Tuning a nanobody against a CDGSH-type zinc finger

The target was a CDGSH-type zinc finger protein from Actinomycetes, possibly just one domain of it. The site consisted mostly of strands and loops, with a little helix.

Target sequence: MTDDSAPEANSQTKPTTIKTVDNGPLQIKGAAQLVDHDGNSYDTGKTIFLCRCGESRNKPFCDGSHAKVGFVAGQRAAAAEQAQDA

Starting nanobody: QVQLQESGGGLVQAGGSLRLSCAASRSIDNFLGVNWYRQPPGMQRELVATIYMYGRTKYADSVKGRFTISRDRARNTVYLQMNSLKPEDTGVYYCNADVLDDDDPLPYDYWGQGTQVTVSS

In silico complex, binder last:
């Protein structure tokens, strides 16, 4: 009888994530190539922060403007509220 | 916490060059931008140059063409190359960074302690 209390059942090879940080940027972690319209790669670090508020002076990247303009976004994906089947 | 430590200041004759370094105590990958400010004697602190996290740079008009900001991600260091120095470039130069931590939408503002640059005629 296995009663799972362990939260570390997650995969060792995680997919790239794009997180909608509440009131802030899109946060990308994992292998990702950010390109412009012509396919040229941006020079990015291991974590990428993209503007979601539309006010960055340095699009597509976050420059902290979301905090200055009081950007509010706390939506959740509808699928995250679905019941889990055993 | 992030610590920023400036180095490379000193006394130099007009027309000379200096390279300032700003070493960060952790990875600069999360730095939204790194700024160099300067404070001339008896005056307010003023922005000199900025490098954004993906490499775009901006400069004050008074230093364009003479100063170059750059970075080395492997060394967690941002540089200010200052060429053709003038006496009016004299002041304390400060490194400043806006840092965004994972999952926290609020940027945190960090300052170094400053390094003196003196340009004599």
């Amino acid at each position: 009888m296995t009663d799972d209390s362990a939260p570390e059942a997650n995969s060792q090879t995680k997919p790239t994530t794009i997180k909608t940080v509440d009131n802030g940027p899109l946060q990308i972690k994992g292998a990702a190539q950010l390109v412009d319209h012509d396919g040229n790669s941006y020079d990015t670090g291991k974590t990428i922060f993209l503007c979601r508020c539309g006010e960055s002076r340095n699009k597509p990247f976050c420059d902290g403007s979301h905090a200055k303009v009081g950007f509010v976004a706390g939506q959740r994906a509808a699928a995250a509220e679905q019941a889990q089947d055993a | 916490q992030v610590q920023l430590q400036e180095s490379g200041g000193g006394l130099v004759q007009a027309g000379g060059s200096l390279r300032l370094s700003c070493a960060a105590s952790r990875s600069i990958d999360n730095f939204l931008g790194v700024n160099w400010y300067r404070q001339p004697p008896g005056m307010q602190r003023e922005l000199v140059a900025t490098i954004y996290m993906y490499g775009r740079t901006k400069y004050a008009d008074s230093v364009k063409g003479r100063f170059t900001i750059s970075r080395d991600r492997a060394r967690n260091t941002v540089y200010l190359q200052m060429n053709s120095l003038k006496p009016e470039d004299t002041g304390v130069y400060y490194c400043n960074a806006d840092v965004l931590d994972d999952d926290d939408p609020l940027p945190y503002d960090y300052w170094g302690q400053g390094t003196q640059v003196t340009v004599s005629s």

Residues are numbered sequentially along each chain, without an antibody numbering scheme. Every structure and effect described here was computed rather than measured. Each mutant was built on the best design so far, the current lead, and compared with it.

The first mutant was Asp103Glu in CDR3, and of the two designs, the current lead was the better predicted binder. Asp103 had formed a salt bridge with the target's Lys19 and hydrogen-bonded to its Gln27. The mutant could not be placed reliably on the target. Glutamate keeps the charge but adds a carbon, so reach probably mattered.

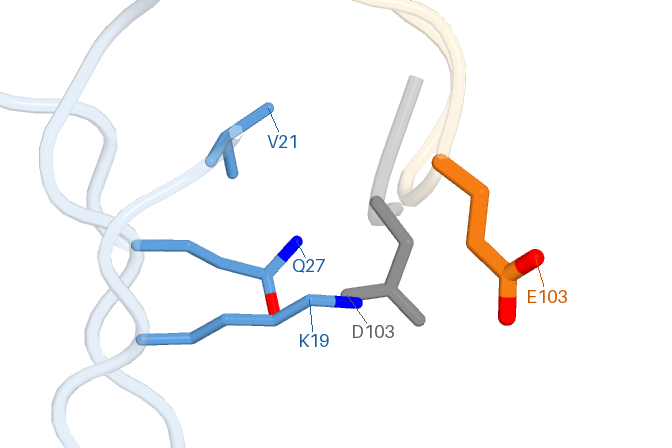
Asp103Glu near Lys19, Val21 and Gln27, with the old side chain gray, the new one orange and target residues blue. Each close-up shows one of several predicted models, with close polar atoms joined by dashes; the text follows the consensus of the predictions, so the two can differ.

Leu100Met with Asp103Thr lowered predicted binding. Leu100, also in CDR3, had rested against the target's Pro25 and Phe49, and threonine removed the charge facing its Lys19. No dependable complex emerged, and the effects of the two mutations could not be separated.

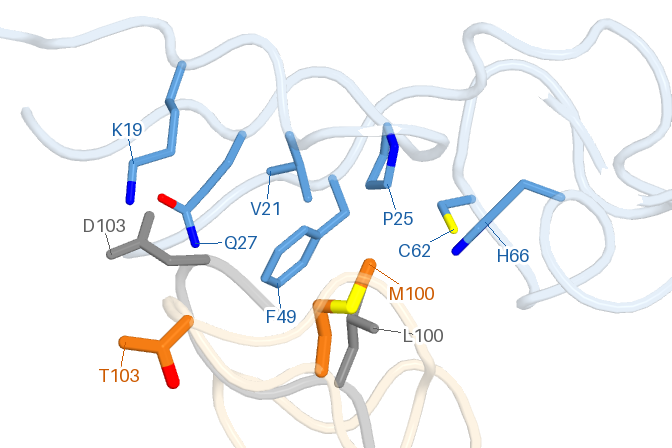
Leu100Met and Asp103Thr with target residues including Lys19, Pro25, Gln27 and Phe49.

Leu32Arg with Leu100Tyr gave a weaker predicted binder than the current lead. Leu32, in CDR1, had lain against the target's Asp63. Arginine might seem a natural partner for that acid, but the binding mode became uncertain, and either larger side chain could have been responsible.

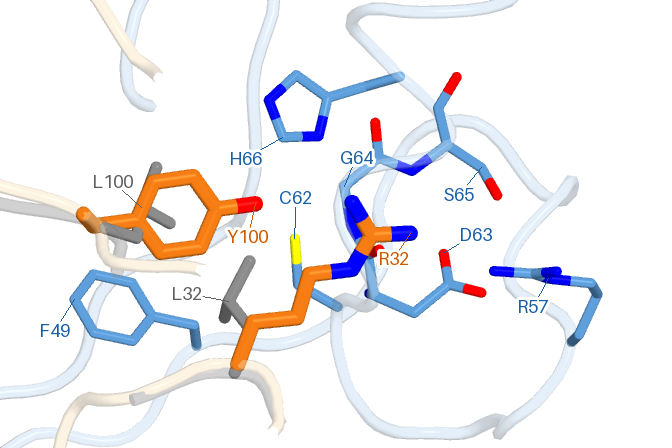
Leu32Arg and Leu100Tyr laid onto the earlier design's pose, near the target's Phe49, Cys62 and Asp63.

Arg56Leu, in CDR2, made no real difference to predicted binding. Both arginine and leucine only grazed the target's Asn58, so there was apparently little to lose.

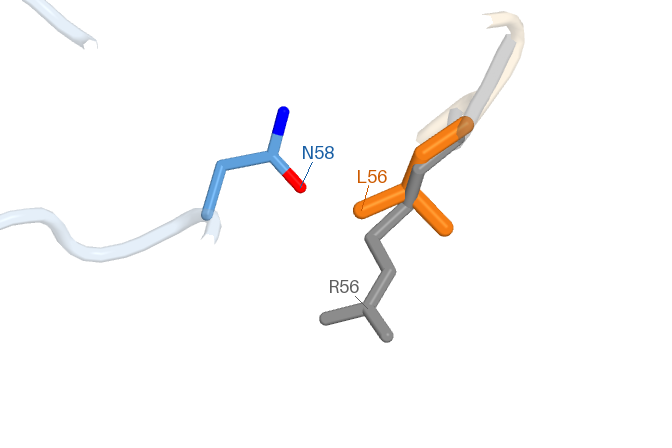
Arg56Leu beside the target's Asn58.

The Asp104Leu mutant was expected to bind less tightly than the current lead. This CDR3 aspartate had only brushed the target's Val21, yet with leucine the complex could not be modelled with confidence. So faint a contact does not explain the loss, though aspartate may have helped shape the loop.

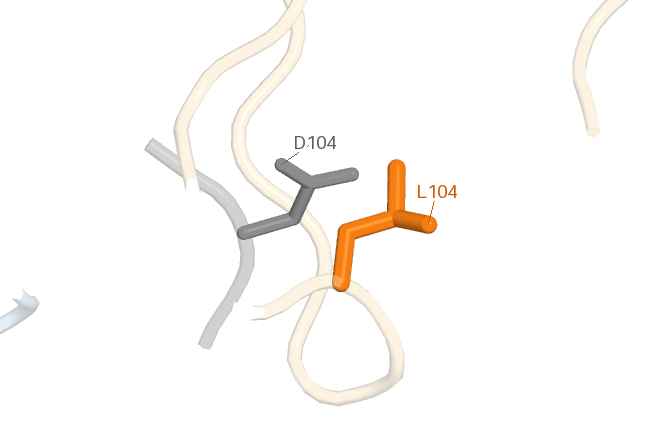
Asp104Leu, with no target residue close enough to be drawn.

Leu32Thr was also predicted to bind less tightly. Leucine's contact with the target's Asp63 gave way to an unsettled binding mode. Threonine is shorter and more polar, and may have filled the space poorly.

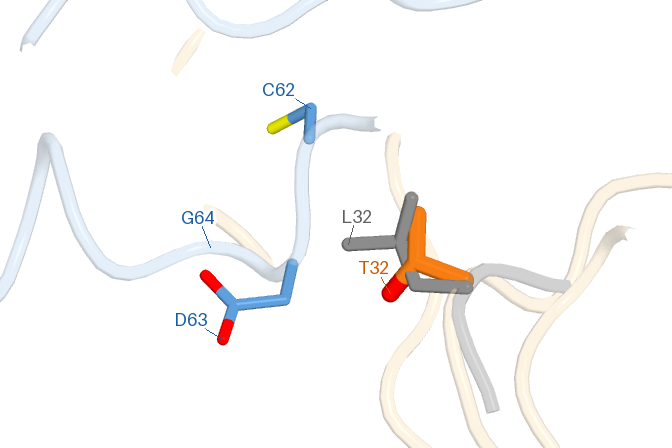
Leu32Thr near the target's Cys62, Asp63 and Gly64.

Between Arg56Ser and the current lead, neither was the better predicted binder. Serine skimmed the target's Asn58 just as arginine and leucine had, suggesting that size and charge mattered little here.

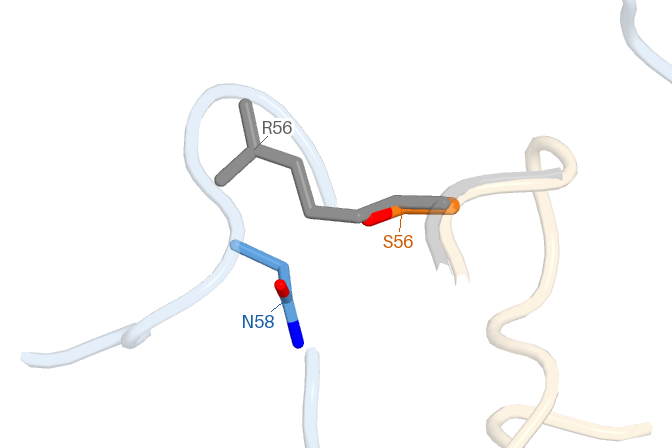
Arg56Ser beside the target's Asn58.

Asp101Tyr, in CDR3, raised predicted binding and became the current lead. Old and new side chains both made only glancing contact with the target's Gln27. The gains appeared in CDR2, where the nanobody's Tyr54 now met the target's Asp43 and hydrogen-bonded to its Thr47 backbone. The benefit may therefore have come indirectly, from a shift in how the nanobody sat.

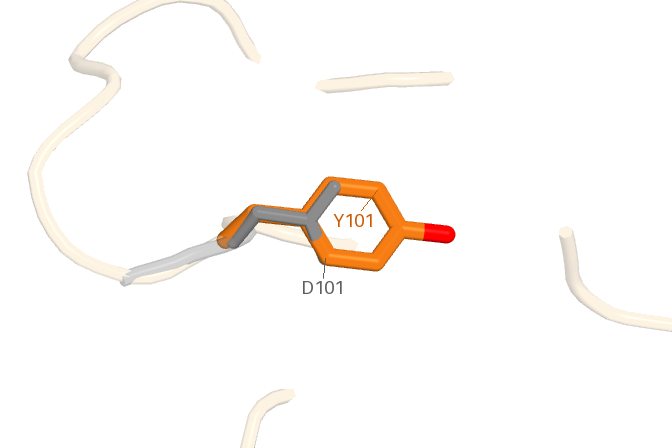
Asp101Tyr, with no target residue close enough to be drawn.

Tyr52Phe, in CDR2, gave a predicted binder comparable to the current lead, which stayed in place. Tyrosine had leaned on the target's Asn58, and the ring without its hydroxyl also reached Arg57 and Asp63. However, the nanobody's Leu32 lost contact with the target's Cys62, as did Tyr54 with Asp43, perhaps cancelling the gain.

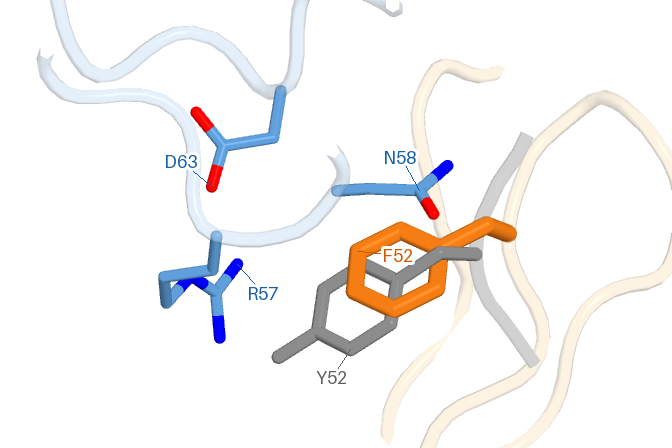
Tyr52Phe among the target's Arg57, Asn58 and Asp63.

Tyr52Phe with Met53Val was a large predicted improvement, and both mutations were carried forward. Phe52 again met the target's Arg57, Asn58 and Asp63. Met53 had rested on the target's Phe49, whereas Val53 made a backbone hydrogen bond with its Asn58. The nanobody's Arg56 gained a hydrogen bond to the target's Lys59 backbone, while Tyr54 lost its bond to Thr47. Since Tyr52Phe alone was neutral, the compact valine probably helped CDR2 settle, perhaps in concert with Phe52.

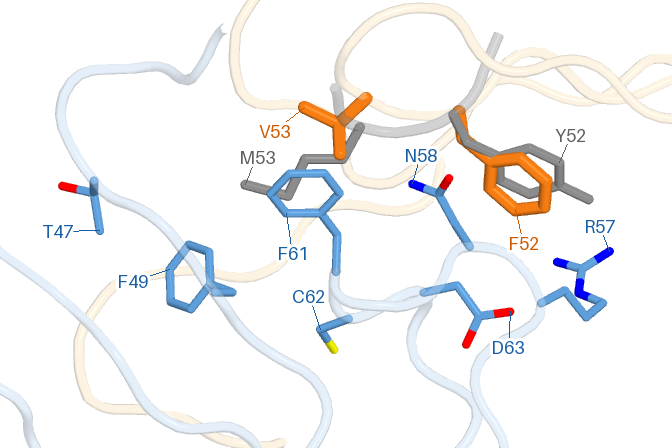
Tyr52Phe and Met53Val with target residues including Phe49, Arg57, Asn58 and Asp63.

The mutant carrying Leu32Phe and Asp102Glu was expected to bind far less tightly than the current lead. Leu32 had nestled against the target's Cys62 and Asp63, and Asp102, in CDR3, had formed a salt bridge with its Lys29. Both replacements were larger and no reliable placement emerged, so either could have spoiled the fit.

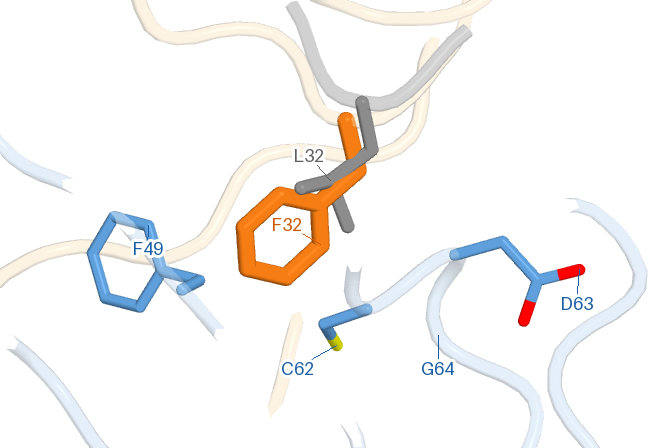
Leu32Phe near the target's Phe49, Cys62, Asp63 and Gly64.

Lys58Glu, in CDR2, was predicted to bind about as tightly as the current lead and was not kept. Lysine had hardly met the target's Arg57, whereas glutamate formed a salt bridge with it. Meanwhile, the nanobody's Phe52 lost the target's Asp63, and Arg56 traded its contacts with Asn58 and Lys59 for a hydrogen bond to the Arg57 backbone. These changes seemed to balance out.

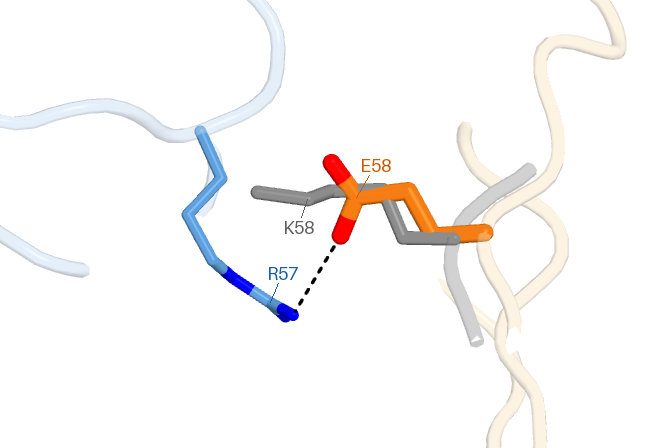
Lys58Glu beside the target's Arg57.

Set against Asp102Tyr, the current lead was by far the better predicted binder. Tyrosine lay against the target's Gln27 and Lys29 but could not replace the salt bridge to Lys29. The nanobody's Asp103 also lost a hydrogen bond to Gln27, and Tyr54 switched its bond from the target's Gly45 backbone to Thr47. Extra surface contact was apparently a poor substitute for charge.

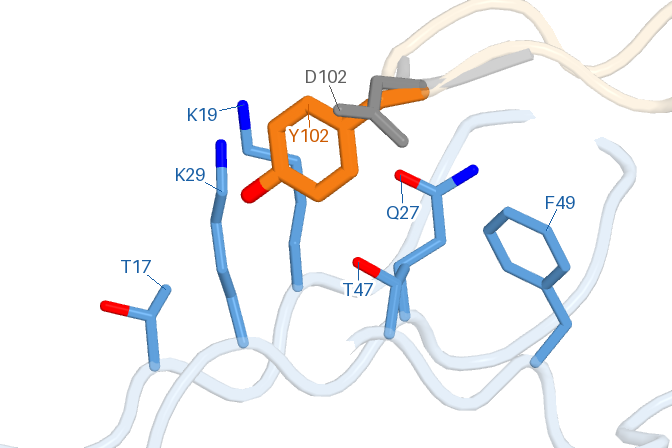
Asp102Tyr with target residues including Lys19, Gln27 and Lys29.

Tyr54Leu sharply lowered predicted binding. Tyrosine had sat against the target's Thr44 and Phe61 and hydrogen-bonded to its Gly45 backbone. Leucine touched Tyr42, Asp43, Thr44 and Phe61, and the nanobody's Val53 and Asp102 picked up contacts with Phe61 and Gln27, respectively. The hydrogen bond was gone, however, and that or the missing aromatic ring likely explained the drop.

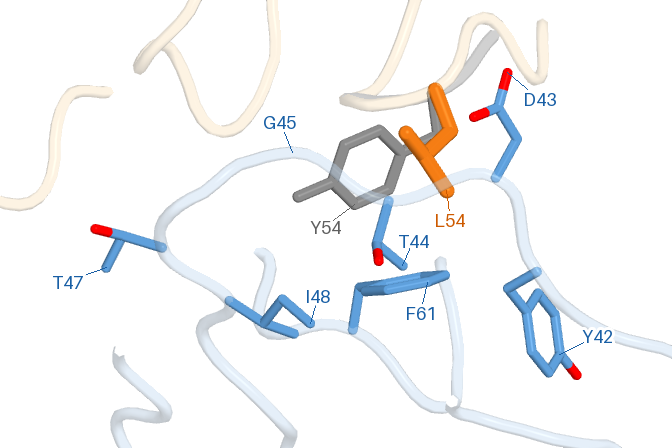
Tyr54Leu with target residues including Asp43, Thr44, Gly45 and Phe61.

Leu100Trp gave a much weaker predicted binder. In the current lead, leucine fitted against the target's Pro25, Phe49 and His66. With tryptophan the binding mode was unresolved, plausibly because its double ring was too bulky for that patch.

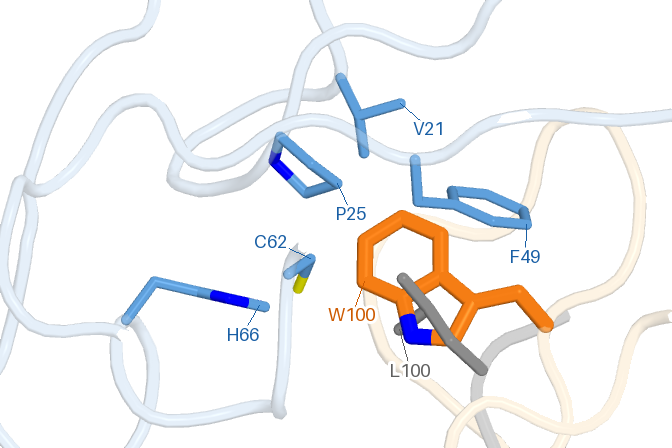
Leu100Trp near the target's Pro25, Phe49 and His66.

Tyr54Leu with Leu100Met was a predicted step back from the current lead. Leu54 repeated its earlier contacts, again without the bond to the target's Gly45, while Met100 preserved leucine's contacts with the target's Pro25, Phe49 and His66. The drop was milder than with Tyr54Leu alone, suggesting that flexible, hydrophobic methionine was tolerated and might even have helped in this setting.

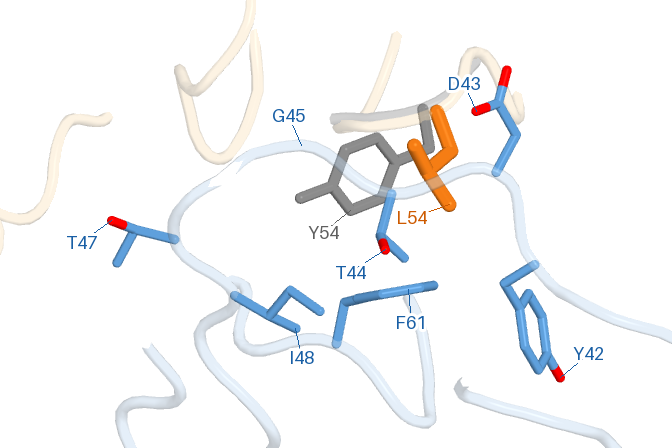
Tyr54Leu with target residues including Tyr42, Thr44, Gly45 and Phe61.

On its own, Leu100Thr was expected to bind far less tightly. Threonine reached the target's Phe49 but no longer its Pro25 or His66. The nanobody's Pro105 lost its hold on the target's Val21 and His66, and Leu32 slipped off Cys62. New contacts from the nanobody's Thr50 to Arg57 and Pro107 to His66 did not compensate. Threonine was probably too small and polar to seat the loop.

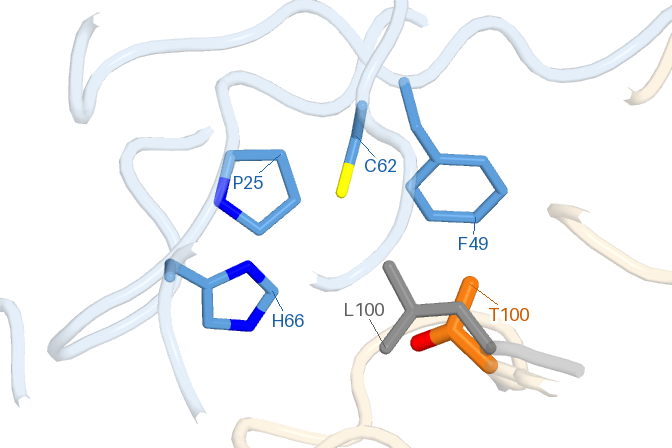
Leu100Thr near the target's Pro25, Phe49 and His66.

Asp98Val, in CDR3, was predicted to bind more tightly and became the current lead. Aspartate had made no consistent contact, and valine only just reached the target's Asp63. That hardly explains the gain, although removing a negative charge near Asp63 may have eased repulsion.

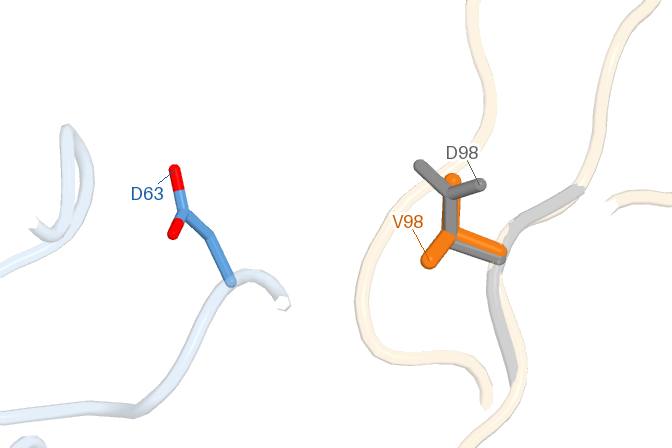
Asp98Val beside the target's Asp63.

That mutant was the best design overall, combining Tyr52Phe, Met53Val, Asp98Val and Asp101Tyr. It had a confidently modelled interface and was predicted to bind far better than the starting nanobody.

Final nanobody: QVQLQESGGGLVQAGGSLRLSCAASRSIDNFLGVNWYRQPPGMQRELVATIFVYGRTKYADSVKGRFTISRDRARNTVYLQMNSLKPEDTGVYYCNAVVLYDDDPLPYDYWGQGTQVTVSS

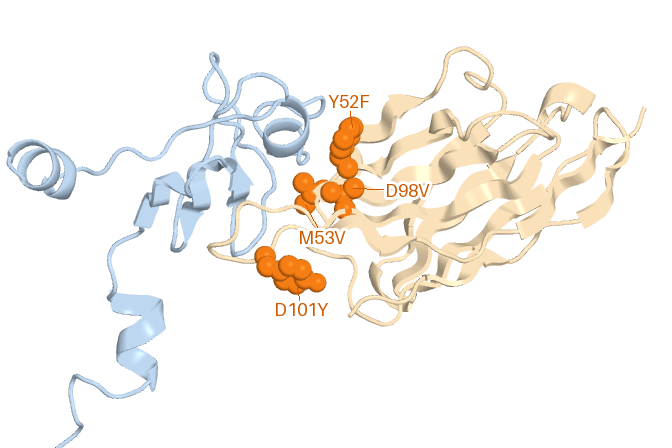
The final complex, with the target pale blue, the nanobody pale orange and side chains that differ from the start as orange spheres.

For this target, the predictions favored short acidic side chains at nanobody positions 102 and 103, facing the target's Lys29, Lys19 and Gln27. They favored a medium-sized hydrophobic residue at 100 against the target's Pro25 and Phe49, and leucine at 32 against its Cys62 and Asp63. In CDR2, the preferred combination was Phe52 along the target's Arg57, Asn58 and Asp63, a compact Val53, and Tyr54 bonding to the target's Gly45 backbone. The nanobody's Pro105 and Pro107, never varied, completed the interface near the target's Val21 and Ala67, respectively.

At the margins, the predictions favored valine at 98 and tyrosine at 101 over aspartate, but aspartate over leucine at 104, while 56 and 58 tolerated the changes tried. They argued against lengthening Asp103, losing the charge at 102, replacing Tyr54 with leucine, putting threonine at 32, and making position 100 either bulky or small and polar.